# Fitting a helical minibinder to a sigma factor serine-protein kinase

The site on this Desulfovibrionales sigma factor serine-protein kinase poses an awkward chemical problem: exposed leucines lie right beside glutamates. A binder has to cover greasy surface while accommodating charges that are costly to take out of water. Every structure and outcome here was computed, and none was measured.

Target sequence: MTQNCVTLRIPATLDSLAGAQAFLRERSTALGVPELLLGRLELVLEELVVNIGSYAYPDDEGDMEVGCEVLREAPGAPAMLCIILRDWGVPFDPLGKETPDLDADIESRPVGGLGIYLIRELTDRCEYQRNGDANEFRAYLRMEDTQ

Starting binder, 74 residues: EREREREREREKKEEKEEEVIATIKSLFKIYRRIILARKKNKDDDDEEDVKRSRVDEQRFMYLIILLWKSYKNQ

Co-folded model of the target and the binder:
Amino acid sequence: MTQNCVTLRIPATLDSLAGAQAFLRERSTALGVPELLLGRLELVLEELVVNIGSYAYPDDEGDMEVGCEVLREAPGAPAMLCIILRDWGVPFDPLGKETPDLDADIESRPVGGLGIYLIRELTDRCEYQRNGDANEFRAYLRMEDTQ
Amino acid sequence: EREREREREREKKEEKEEEVIATIKSLFKIYRRIILARKKNKDDDDEEDVKRSRVDEQRFMYLIILLWKSYKNQ
Repeated sequence: MTQNCVTLRIPATLDSLAGAQAFLRERSTALGVPELLLGRLELVLEELVVNIGSYAYPDDEGDMEVGCEVLREAPGAPAMLCIILRDWGVPFDPLGKETPDLDADIESRPVGGLGIYLIRELTDRCEYQRNGDANEFRAYLRMEDTQ
Repeated sequence: EREREREREREKKEEKEEEVIATIKSLFKIYRRIILARKKNKDDDDEEDVKRSRVDEQRFMYLIILLWKSYKNQ
């Protein structure tokens, strides 16, 4: 699946975000992804670029790859937009952070985990894998039709 | 009929989601500017400005999360 994905290689910095969003928007539109999902895609990508730049490359700069595909996980299953990110920084699993207790007072709440919490709320499933020297992250969004 | 009413309800929900996402995008622009300003001013930060910047960052992310969850729970 990811071996044949069209990707864009960019610096893992906020300066690259607009270009990465435009690339994934164009790619997703060509794949038939509904406009509503493009808004979620842009939010998910922004938070992931921030996390990769901050945690995979804490002391220096490095590159990342971004891509997306449309897939069905089984015959008859709904089509899914899969957003794929890869970097070559230090091992960093965003899904390993504790889920914050949103019912606690904001000032008493632990810092961290808010970004991945939002990503999980915007998507249907997330996956992380360390593959050799690379961190690989996938987020899945079910392509809506009106049900 | 009930099927037509359900279709109207779905259309209203989709319009609401578009509004919520647009609002969140606007908040993300502010949030991103806070992050960029903090990175550029690291060498000259005093302790109070760093603490206030972190609190502002948390507040914007919490607002975004609460806005999305409020929409989802309707």

The starting design laid two helices against the site and served as the first lead. Each step made replacements in the current lead and was judged against it.

## 1. K25Y and F28L

In the first helix, binder Lys25 formed a salt bridge with target Glu42, and binder Phe28 lay against target Leu43, Glu46 and Leu118. Modelling suggested that the replacements loosened binding. No reliable pose emerged. Losing a charge pair or shrinking a hydrophobic side chain could each have been responsible.

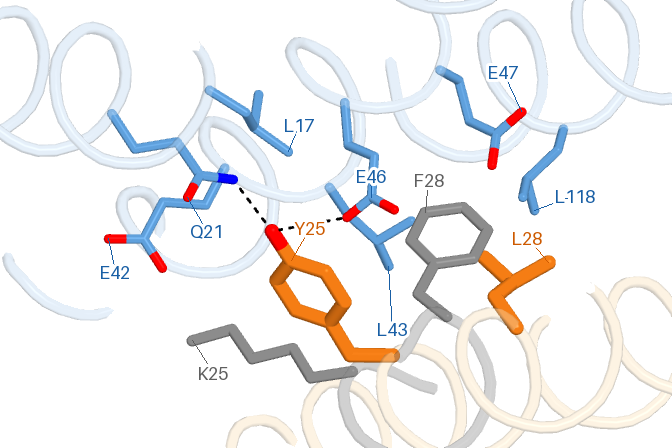
K25Y and F28L near target Glu42, Leu43, Glu46 and Leu118, with old side chains gray, new ones orange and target residues blue. These views use one predicted model apiece and draw its polar contacts as dashes; only those that persist from model to model count as bonds in the text.

## 2. E17W

Binder Glu17 touched target Leu36 and paired with target Arg40. What tryptophan did, basically, was reduce predicted binding. The binder could not be placed with confidence, perhaps because a bulky neutral ring could not stand in for the carboxylate opposite the arginine.

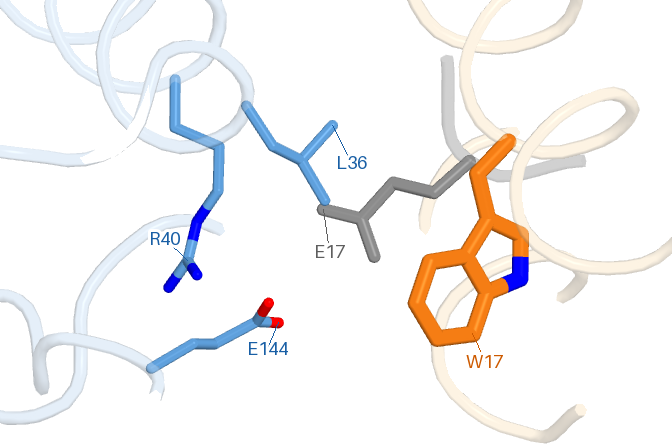
E17W beside target Leu36 and Arg40.

## 3. I65K and K72A

In the second helix, binder Ile65 nestled against target Leu114, Tyr117 and Leu118, while binder Lys72 only grazed target Glu121. Together, the replacements were predicted to reduce affinity, and the pose became uncertain. A charge pushed into a hydrophobic patch was a plausible cause, but neither replacement was tried alone.

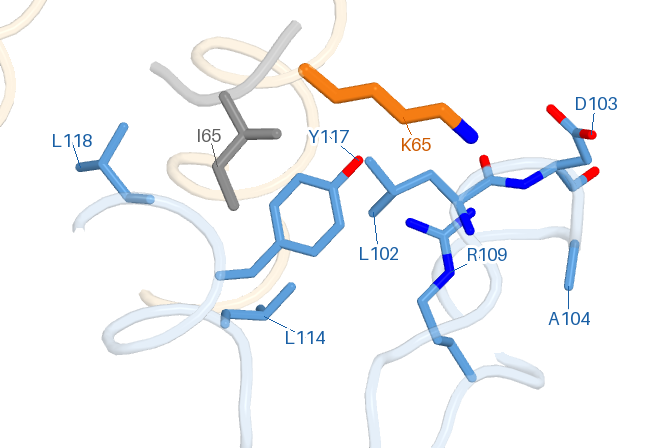
I65K near target Leu114, Tyr117 and Leu118, with the variant overlaid on the earlier design's pose.

## 4. R10N

Binder Arg10, early in the first helix, had no lasting contact with the target. Were the binder to take on asparagine here, the expected result would be little change in binding. Asn10 also stayed clear of the target, which probably explained the indifference. The lead kept its arginine.

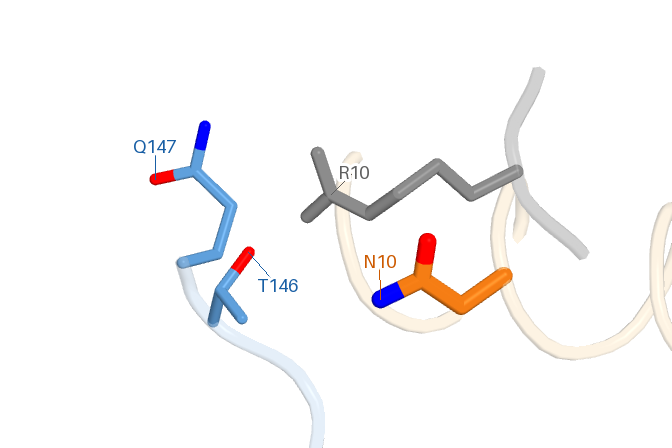
R10N with target Thr146 and Gln147.

## 5. I24L and F28W

Binder Ile24 and Phe28 both rested on target Leu43, with Phe28 also reaching target Glu46 and Leu118. The prediction indicated looser binding with these replacements, and offered no trustworthy pose. Both kept hydrophobic character, so shape may have been the problem, whether from the shifted branch or the larger ring.

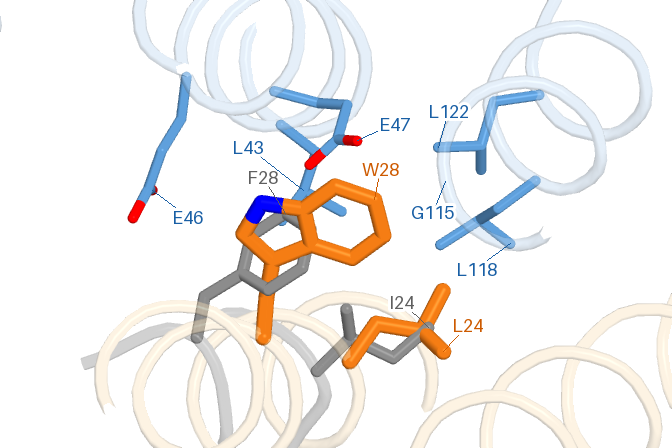
I24L and F28W near target Leu43, Glu46 and Leu118.

## 6. E18D

Binder Glu18 merely brushed target Leu36. Shortening it to aspartate left predicted binding essentially as it was. Asp18 had no persistent contact, while binder Glu14 now met target Leu36 and binder Ile21 met target Leu43. The position seemed peripheral, and the replacement was not kept.

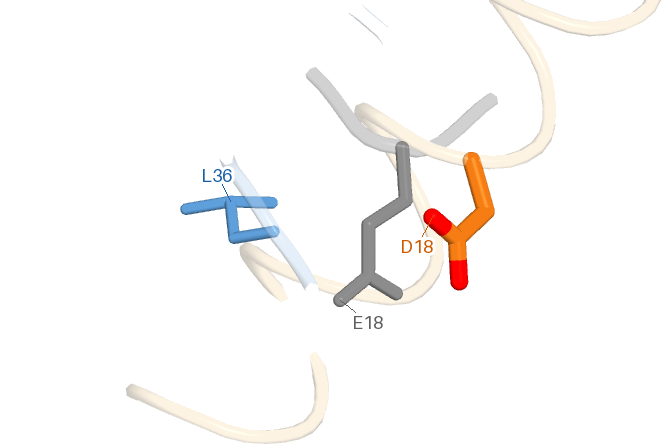
E18D beside target Leu36.

## 7. I64A

Binder Ile64, in the second helix, leaned on target Leu118. Compared with the current lead, I64A was predicted to enhance affinity, and it was carried forward.

Ala64 hardly reached that leucine, and binder Tyr62 lost contact with target Arg109. However, binder Ile21 gained target Arg40 and Leu43, and binder Glu14 gained target Leu36. Removing bulk may have let the helices settle better, although similar shifts in step 6 had brought no benefit.

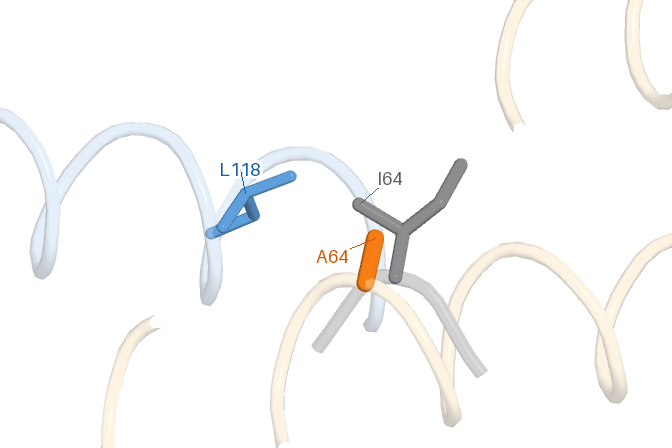
I64A beside target Leu118.

## 8. Y31M

Binder Tyr31, in the first helix, hydrogen-bonded to target Glu47 and lay against target Val50. Were methionine to take its place, the computed result would be an improvement in binding, so Y31M joined the lead.

Met31 made no stable target contact, and the contacts alone did not explain the gain. Possibly the ring had shielded the glutamate from water at a cost its hydrogen bond could not repay.

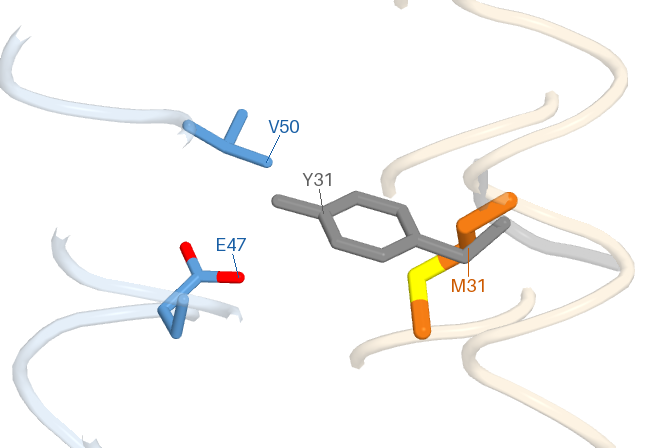
Y31M near target Glu47 and Val50.

## 9. Q58W

Binder Gln58, in the second helix, touched target Val111 and Leu114. The modelled complex suggested that tryptophan loosened binding.

Trp58 reached target Ile106, Arg109 and Leu114, but its neighbours paid. Binder Arg59 lost its salt bridge to target Glu107, binder Tyr62 its hydrogen bond to the backbone of target Leu102, and binder Met61 its contact with target Gly115. The big ring probably disturbed the fit against the target's loop.

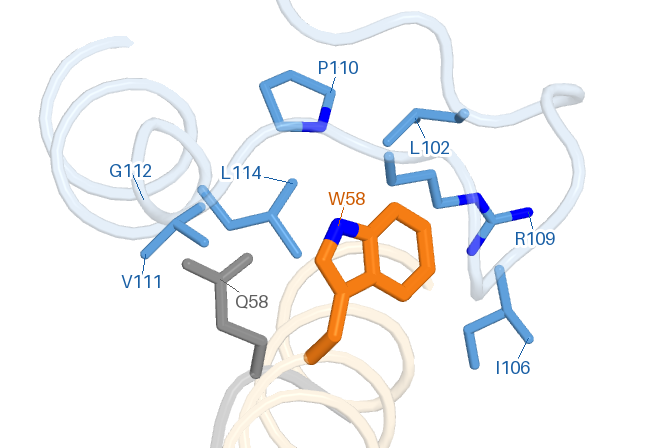
Q58W among target Ile106, Arg109, Val111 and Leu114.

## 10. K69I

Binder Lys69, late in the second helix, touched target Leu102, hydrogen-bonded to target Tyr117 and paired with target Glu121. What isoleucine did was leave predicted binding about the same, so the lead stood. Ile69 retained only packing against Tyr117. The polar contacts may have been worth little, as is common where water competes for them.

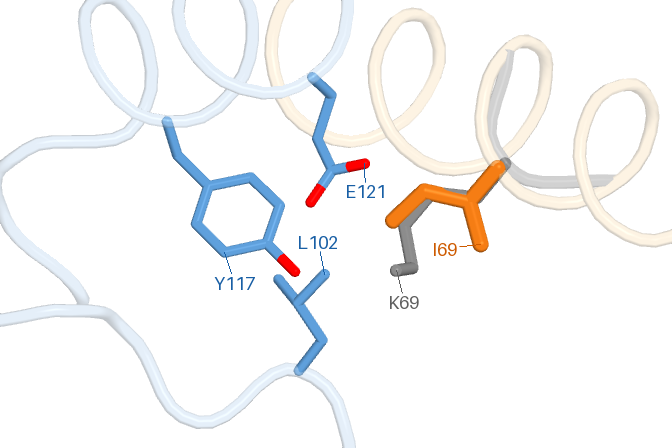
K69I near target Leu102, Tyr117 and Glu121.

## 11. F28Y

Binder Phe28 sat against target Leu43, Glu46 and Leu118. Adding a hydroxyl to its ring was predicted to reduce affinity sharply.

Tyr28 hydrogen-bonded to target Glu47 but no longer touched Leu118. Binder Met61 also lost target Gly115, and binder Lys69 lost target Leu102. The hydroxyl likely drew the ring out of its hydrophobic seat. Since the leucine and tryptophan variants had carried second replacements, this was the cleanest evidence for phenylalanine.

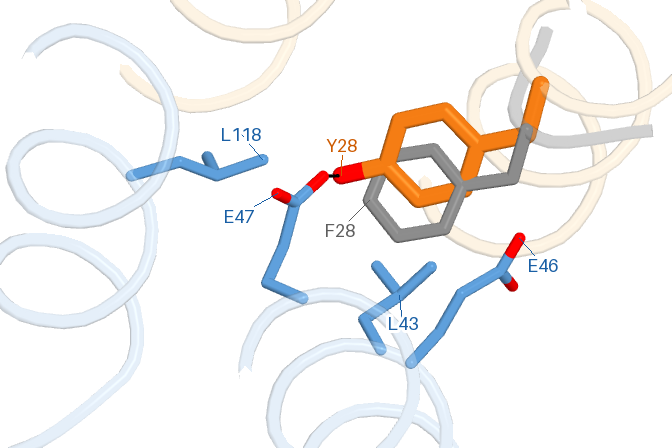
F28Y among target Leu43, Glu46, Glu47 and Leu118.

## 12. M31K and K69I

Binder Met31 had no regular partner, while binder Lys69 engaged target Leu102, Tyr117 and Glu121. With both replacements, the expected result was an improvement in binding, and both entered the lead.

Lys31 formed a salt bridge with target Glu47, and Ile69 rested on Tyr117. Binder Phe28 also reached Glu47, and binder Lys39 and Lys42 paired with target Asp60, though binder Lys25 left target Leu43. Because K69I alone had been neutral on the same lead, M31K probably supplied the gain, offering the glutamate a flexible, oppositely charged partner.

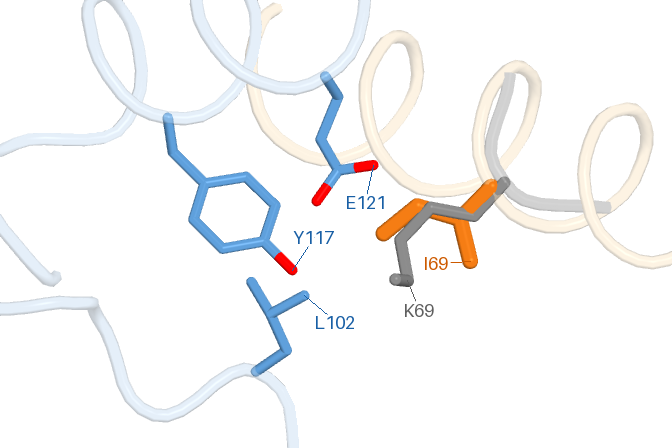
K69I, one of this step's replacements, near target Leu102, Tyr117 and Glu121.

## 13. I21V

Binder Ile21, in the first helix, covered target Gly39, Arg40 and Leu43. The model suggested that valine did not appreciably change binding, and it was not adopted. Val21 gave up Arg40 but held Gly39 and Leu43, apparently enough for a small branched side chain to do the job.

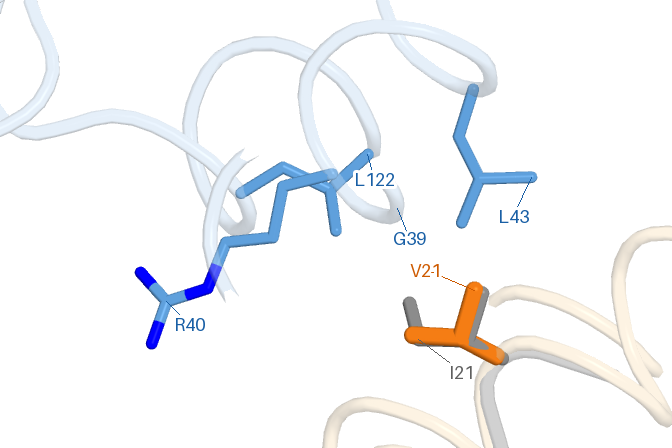
I21V near target Gly39, Arg40 and Leu43.

## 14. Y62I and L66K

Binder Tyr62 lay against target Leu102 and Ile106 and hydrogen-bonded to the Leu102 backbone. Binder Leu66, a turn further along, had no consistent contact. The pair of replacements left computed binding roughly as it was, and the lead stayed.

Ile62 packed against target Leu114, while Lys66 took over contact with Leu102 and formed a salt bridge with target Asp103. Binder Val55 picked up Ile106. These gains may have offset the loss of the tyrosine.

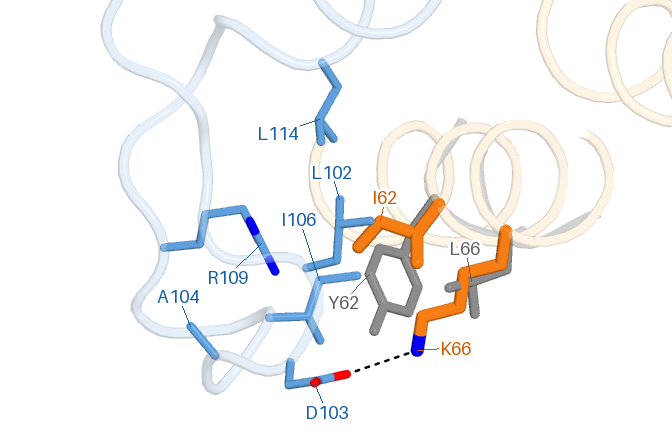
Y62I and L66K near target Leu102, Asp103, Ile106 and Leu114.

## 15. E18V and K42E

Binder Glu18 skimmed target Leu36, and binder Lys42, far along the same helix, paired with target Asp60. These replacements were predicted to preserve affinity, and neither was kept.

Val18 still only skimmed the leucine. The binder's new Glu42 found no partner, and binder Lys39 lost Asp60 too, while binder Gln58 gained hydrogen bonds to the backbone of target Ile106 and Val111. Either the Asp60 bridges mattered little or the new bonds compensated.

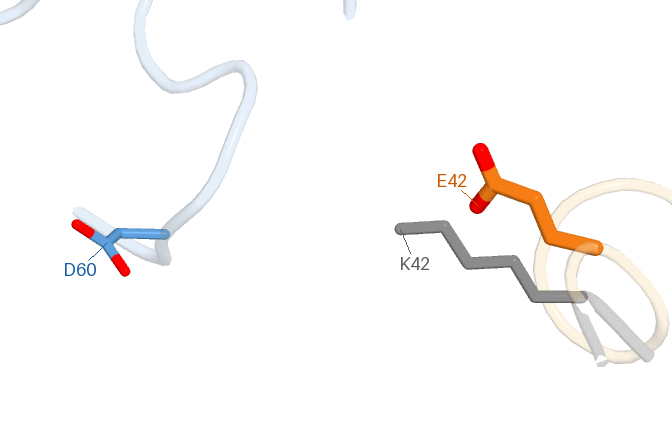
K42E near target Asp60.

## 16. E14D and I21V

Binder Glu14 touched target Leu36, and binder Ile21 spanned target Gly39, Arg40 and Leu43. Were both shortened, the predicted result would be no clear change in binding, so the lead stood. Asp14 still reached Leu36, and Val21 again lost only Arg40, suggesting some slack at this end of the interface.

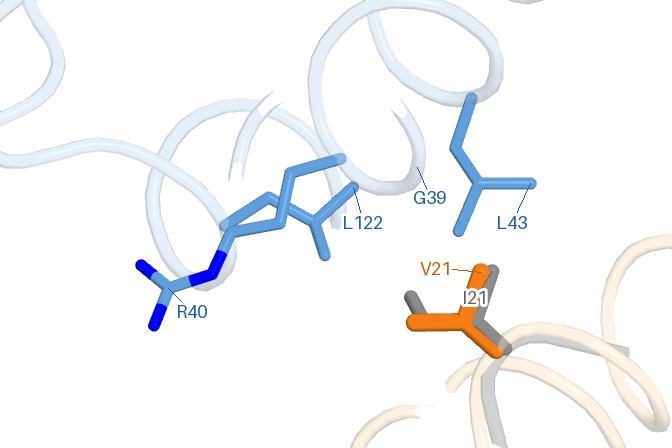
I21V, one of this step's replacements, near target Gly39, Arg40 and Leu43.

## What this target wants from a binder

The best design overall came from step 12 and differed from the start by Y31K, I64A and K69I. Its predicted binding was far better than the starting design's, and its interface was modelled with confidence.

Final binder: EREREREREREKKEEKEEEVIATIKSLFKIKRRIILARKKNKDDDDEEDVKRSRVDEQRFMYLAILLWISYKNQ

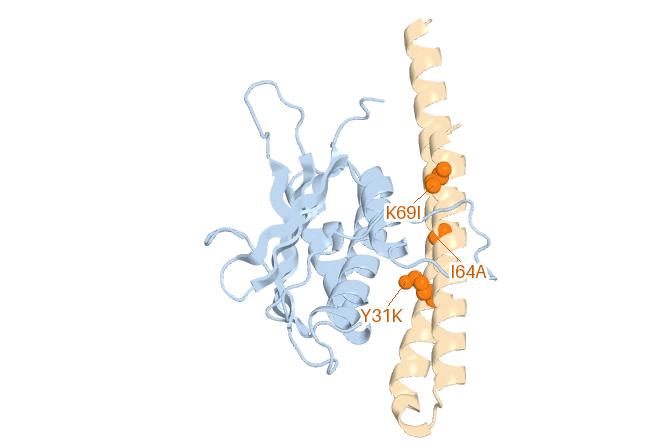
The final complex, with the target pale blue, the binder pale orange and side chains that differ from the start as orange spheres.

The predictions favor a hydrophobic centre over target Leu43, Leu114 and Leu118, supplied by binder Ile24, Phe28, Met61 and Ile65, with phenylalanine at 28 the best-supported choice. Binder Ile35 and Leu36 covered target Leu14, and binder Trp68 covered target Leu122, although these were never varied.

Around that centre, the models favor complementary charges, particularly binder Glu17 opposite target Arg40 and binder Lys31 opposite target Glu47. They also prefer alanine to isoleucine at binder position 64. Binder positions 10, 14, 18, 21, 42 and 69 tolerated the replacements tried, as did 62 and 66 when changed together.

The predictions argue against tyrosine at binder positions 28 and 31, tryptophan at 17 and 58 and, less certainly, a charge at 65. Both tyrosines hydrogen-bonded to target Glu47 yet were modelled as worse than side chains that did not, so a new contact should be weighed against the packing and solvation it may disturb.